Interviewer: The target is the endoribonuclease YoeB: MKKIWFDEAWDDYIYWQAQDKKTIKRINALLKDIERNYFSGIGKPEPLKGELSGFWSRRIDDTNRLLYRINNDTLEILSCRSHYDDK

The starting antibody Fv is: VH: QVQLVQSGAEVKKPGASVKVSCKASGYAFLIYAIHWVRQAPGQGLEWMGRITMFKGTTKYAPRLQDRVTMTRDTSTSTVYMELSSLRSEDTAVYYCARDNGISRRLGSALAYWGQGTTVTVSS VL: DVVMTQSPLSLPVTLGQPASISCKSSQSLLDSNGINFLNWFQQRPGQSPRRLIYKASELASGVPDRFSGSGSGTDFTLKISRVEAEDVGVYYCMQDFQFPYTFGQGTRLEIK

Where do they meet?

Designer: The heavy chain covers a largely hydrophobic target patch, including I4, F6, L52, F55, L67 and L78, and the acidic E8, D12 and E51. All structures and binding outcomes here are predictions from a modelled interface, not measurements. Numbering is sequential along each chain; antibody residues carry the label heavy, and unlabelled ones are YoeB's.

Interviewer: What does heavy T52I/I102N do?

Designer: The threonine hydrogen-bonds to E8, and the isoleucine rests on F6. Computed binding goes up, making this the current lead. Heavy I52 and heavy N102 still touch those partners, while heavy F29 and heavy T57 gain backbone hydrogen bonds to E51 and E8, suggesting better-seated loops.

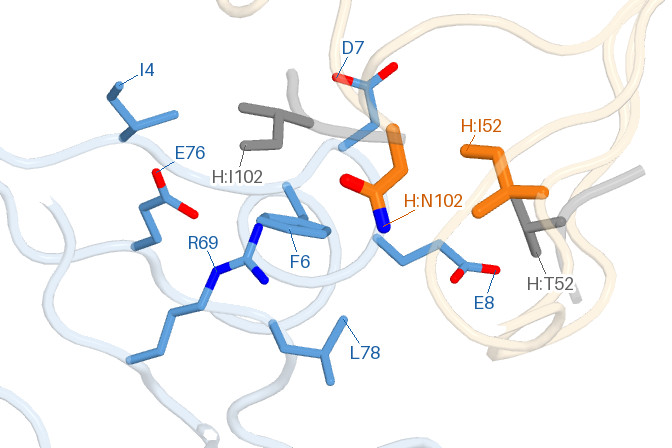
Heavy T52I/I102N near F6 and E8, with old side chains gray, new ones orange and target residues blue. These views use one predicted model apiece and draw its polar contacts as dashes; a bond that most other predictions lack is treated as absent in the text.

Interviewer: And heavy T57R/N102I on that lead?

Designer: The threonine hydrogen-bonds to E8; the asparagine touches F6. Computed binding goes down sharply. The arginine forms salt bridges with E8 and D12 but approaches the positive R81, and the isoleucine meets F6 and the charged E76. Either mismatch could contribute.

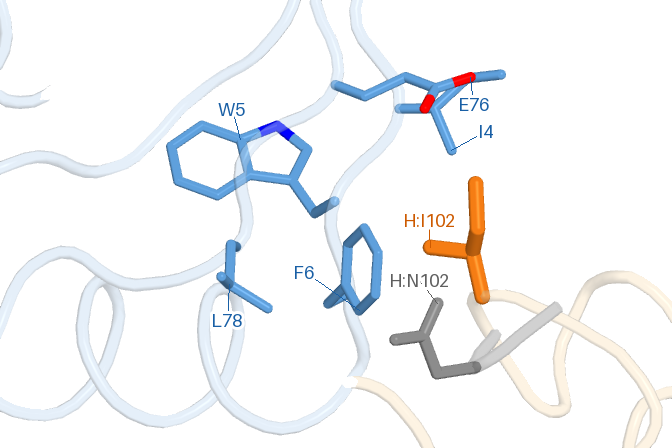
Heavy N102I beside target F6 and E76.

Interviewer: What about heavy K55Q/G56K?

Designer: Heavy K55 pairs with D12 and hydrogen-bonds to E8, S79 and the R81 backbone; the glycine grazes E8. This design is far inferior by the score. No reliable pose emerges, so blaming the lost salt bridge is only an inference.

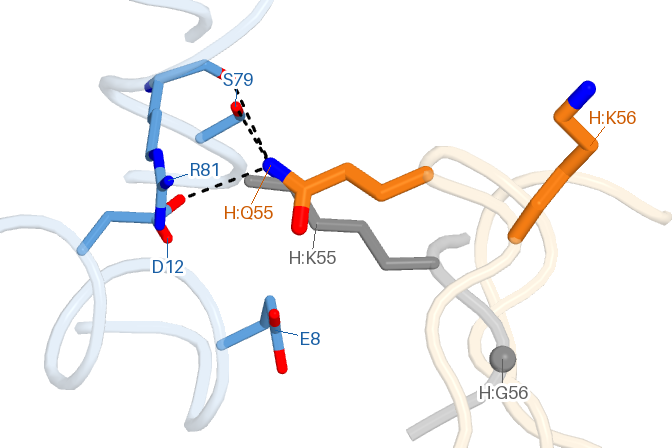
Heavy K55Q/G56K with target E8, D12, S79 and R81.

Interviewer: How does heavy A28Q/L30I fare?

Designer: The alanine scarcely reaches E51, while the leucine touches E51 and Y84. The pair is predicted to strengthen binding and becomes the current lead. The glutamine hydrogen-bonds to the backbones of E51 and S53, and the isoleucine lies against E51 and L52. That apparently outweighs the backbone bonds to E51 lost at heavy positions 29 and 30.

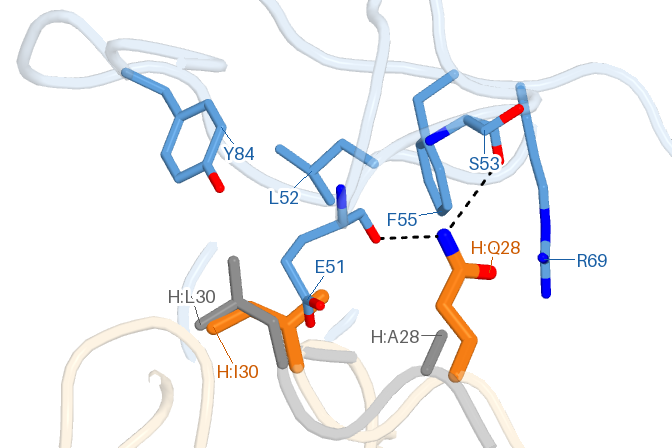
Heavy A28Q/L30I beside target E51, L52 and S53.

Interviewer: And heavy G56H/S103N?

Designer: The glycine sits at the edge of E8, and the serine bonds to the W5 backbone. Computed binding goes down a long way. The asparagine keeps that bond, but the histidine finds no lasting partner. Although heavy R104 gains a salt bridge to D7, heavy K55 and heavy T57 lose hydrogen bonds, perhaps because their loop needs glycine's flexibility.

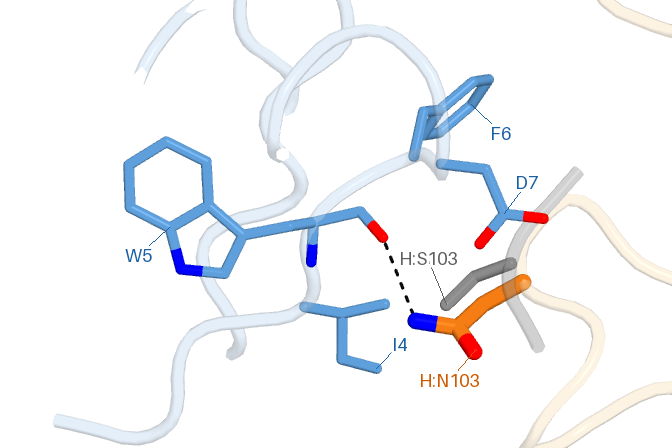
Heavy S103N near target W5 and D7.

Interviewer: What happens with heavy I30Y/N102M?

Designer: The isoleucine contacts E51 and L52; the asparagine touches F6 and shares a backbone bond with D7. The design is much inferior by the score. Tyrosine adds Y84 and methionine adds I4 and E76, but backbone bonds to D7 and E8 disappear. The extra bulk may displace the loops.

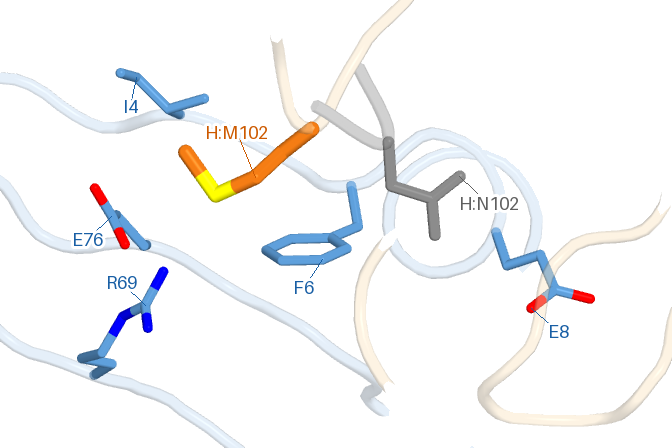
Heavy N102M among target I4, F6 and E76.

Interviewer: And heavy F54Y/R104N?

Designer: The phenylalanine nestles among L52, L67, L78, S79 and Y84, and the arginine's backbone bonds to D7. These substitutions are predicted to weaken binding greatly. Tyrosine loses Y84, and asparagine trades the D7 bond for contact with I4. A hydroxyl may suit this greasy pocket poorly.

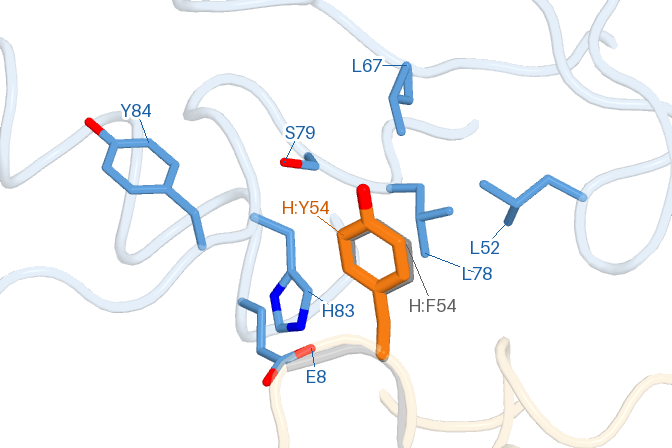
Heavy F54Y among target L52, L67, L78 and Y84.

Interviewer: What of heavy Q28A/N102I?

Designer: The glutamine bonds to E51 and S53, and the asparagine engages F6 and D7. Computed binding goes down. Alanine cannot make those side-chain bonds, and isoleucine touches I4, F6 and E76 without the D7 bond. Heavy I30 gains a backbone bond to E51, seemingly too little compensation.

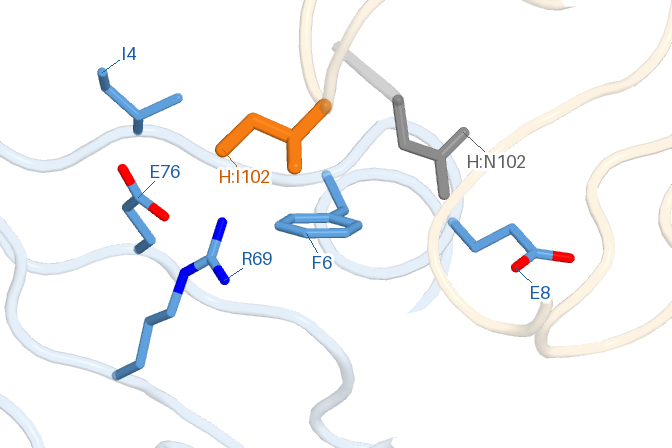
Heavy N102I near target I4, F6 and E76.

Interviewer: How about heavy K55E/T57N?

Designer: Both original residues hold E8, and the lysine also reaches D12, S79 and R81. By the score, the result is far inferior. Its placement is uncertain, but a glutamate facing E8 and D12 would plausibly be repelled.

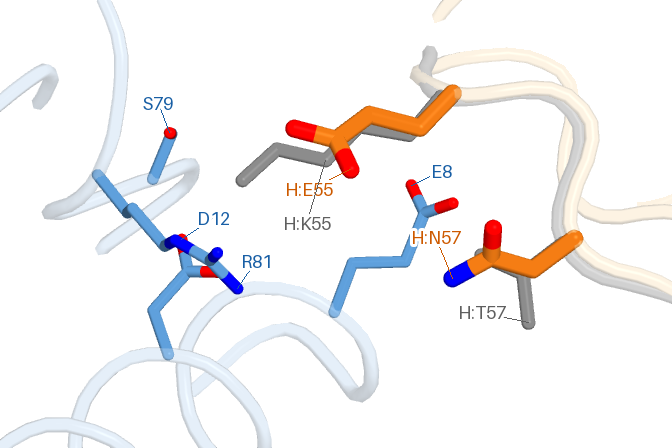
Heavy K55E/T57N laid onto the earlier design's pose, near target E8 and D12.

Interviewer: And heavy K55H/S103K?

Designer: This replaces the lysine paired with D12 and the serine bonded to W5. Computed binding goes down steeply. Histidine retains only E8. The new lysine touches I4 and F6 and pairs with E76, but lies near the positive R69. Fresh contacts from neighbouring residues apparently cannot make up for losing D12, S79 and R81.

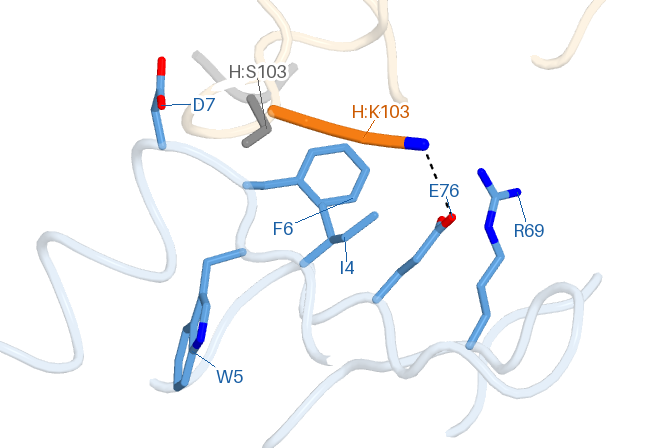
Heavy S103K with target I4, F6, R69 and E76.

Interviewer: What does heavy K55R/R104T do?

Designer: The lysine links E8, D12, S79 and R81, while heavy R104 meets D7 through its backbone. This design is superior by the score and becomes the current lead. Heavy R55 preserves the lysine's whole network, and heavy T104 adds packing and a side-chain hydrogen bond to D7. That closer fit may explain the gain, although heavy T57 loses its backbone bond to E8 and neither substitution is tested alone.

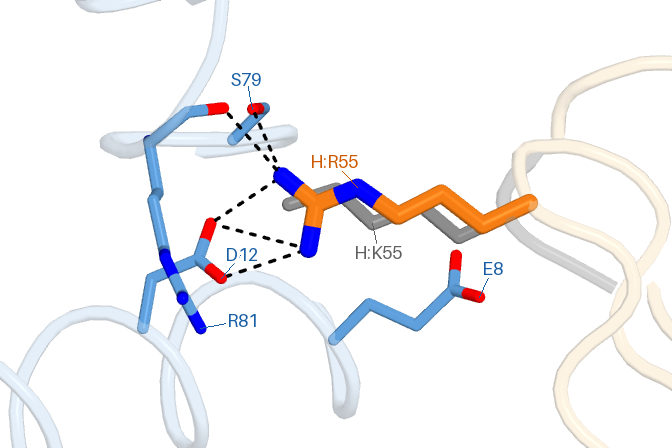
Heavy K55R with target E8, D12, S79 and R81.

Interviewer: And heavy F54R/R105K?

Designer: The phenylalanine fills its pocket, whereas heavy R105 only brushes W5, D7 and W10. The pair is predicted to weaken binding severely. Heavy R54 keeps just L78 and a hydrogen bond to S79, which heavy R55 loses; the lysine has no stable contact. A charged side chain probably replaces the ring poorly among leucines.

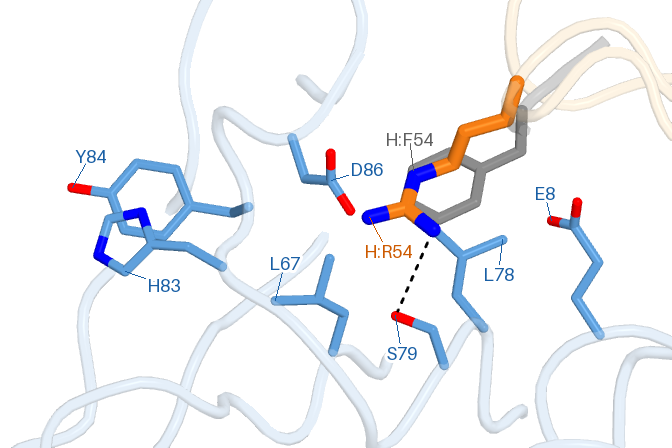
Heavy F54R among target L67, L78, S79 and Y84.

Interviewer: What about heavy I31D/R55S?

Designer: The isoleucine leans on target F55, and the arginine holds the network around D12. Computed binding goes down markedly, with no dependable pose. Putting an acid beside an aromatic ring and removing the salt bridge could both be costly.

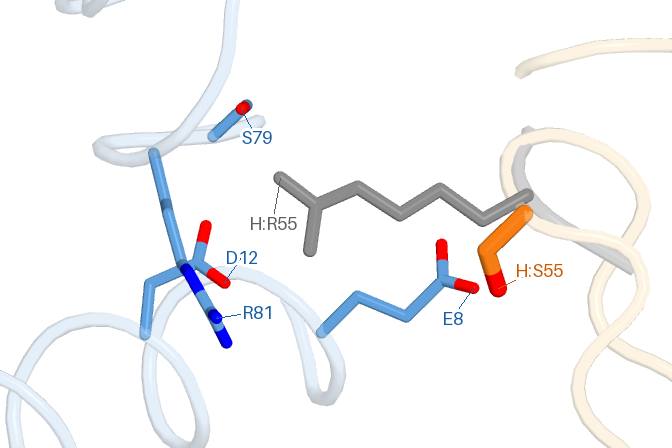
Heavy R55S laid onto the earlier design's pose, near target E8 and D12.

Interviewer: How does heavy F54Y/R105P compare?

Designer: Again, the ring occupies the leucine-lined pocket and the arginine skims the target. The design is far inferior by the score. Tyrosine loses L52, and proline makes no persistent contact. The hydroxyl is again a suspect, though proline could also distort its loop.

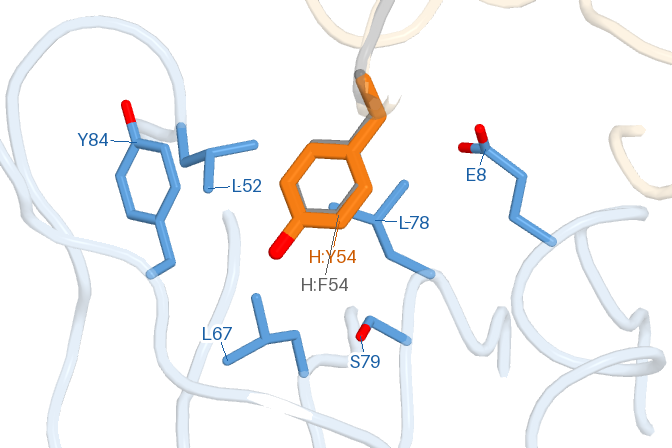
Heavy F54Y with target L52, L67, L78 and Y84.

Interviewer: And heavy I31V/R55N?

Designer: The isoleucine contacts target F55; the arginine reaches E8, D12, S79 and R81. This is predicted to weaken binding substantially. The pose is too uncertain to explain why, but valine is a conservative change, so the missing positive charge seems the likelier cause.

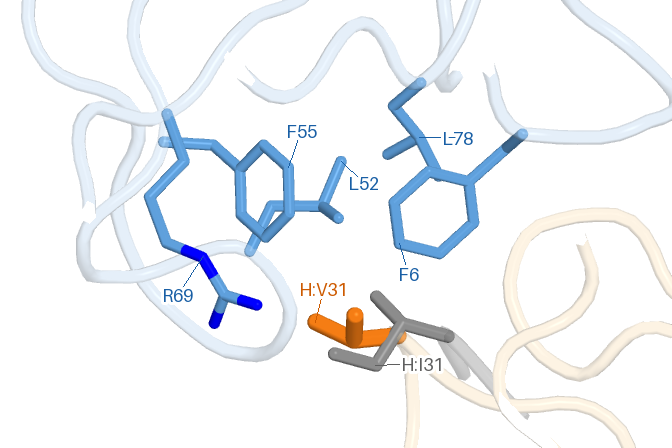
Heavy I31V near target F55 and L78.

Interviewer: What does heavy Q28A/N102I do on the current lead?

Designer: The glutamine still bonds to E51 and S53, and the asparagine engages F6 and D7. Computed binding goes down. Alanine hardly reaches E51, and isoleucine touches F6 and E76 but loses D7. Backbone bonds to E51 from heavy F29 and heavy I30 return, apparently without covering the loss.

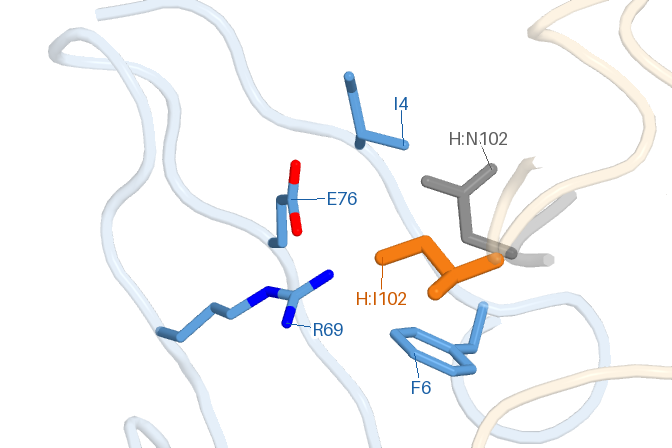
Heavy N102I beside target F6, R69 and E76.

Interviewer: Which design ranks highest overall?

Designer: Heavy A28Q/L30I/T52I/K55R/I102N/R104T, which is far superior to the start by the score and has a confidently predicted interface: VH: QVQLVQSGAEVKKPGASVKVSCKASGYQFIIYAIHWVRQAPGQGLEWMGRIIMFRGTTKYAPRLQDRVTMTRDTSTSTVYMELSSLRSEDTAVYYCARDNGNSTRLGSALAYWGQGTTVTVSS VL: DVVMTQSPLSLPVTLGQPASISCKSSQSLLDSNGINFLNWFQQRPGQSPRRLIYKASELASGVPDRFSGSGSGTDFTLKISRVEAEDVGVYYCMQDFQFPYTFGQGTRLEIK

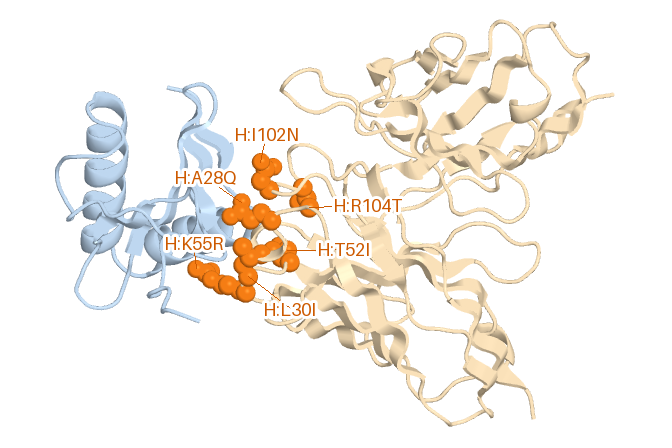
The final complex, with YoeB pale blue, the antibody pale orange and side chains differing from the start as orange spheres.

Interviewer: What does this target want from a binder?

Designer: The predictions favor phenylalanine at heavy 54, in the pocket of L52, L67, L78 and Y84, beside a long positive side chain at heavy 55, arginine or lysine, reaching E8, D12, S79 and R81. Isoleucines at heavy 30, 31 and 52 and leucine at heavy 106 supply the surrounding packing.

They also favor neutral hydrogen-bonding residues: heavy Q28 for the E51 and S53 backbones, heavy T57 for E8, and asparagine, serine and threonine at heavy 102 to 104 along W5, F6 and D7.

Because the substitutions come in pairs, individual effects remain inferred. Still, the predictions argue against a hydroxyl or charge at heavy 54, neutral or acidic residues at heavy 55, bulk at heavy 56, hydrophobic residues at heavy 102, and positive charges at heavy 57 or 103, close to the target's R81 and R69.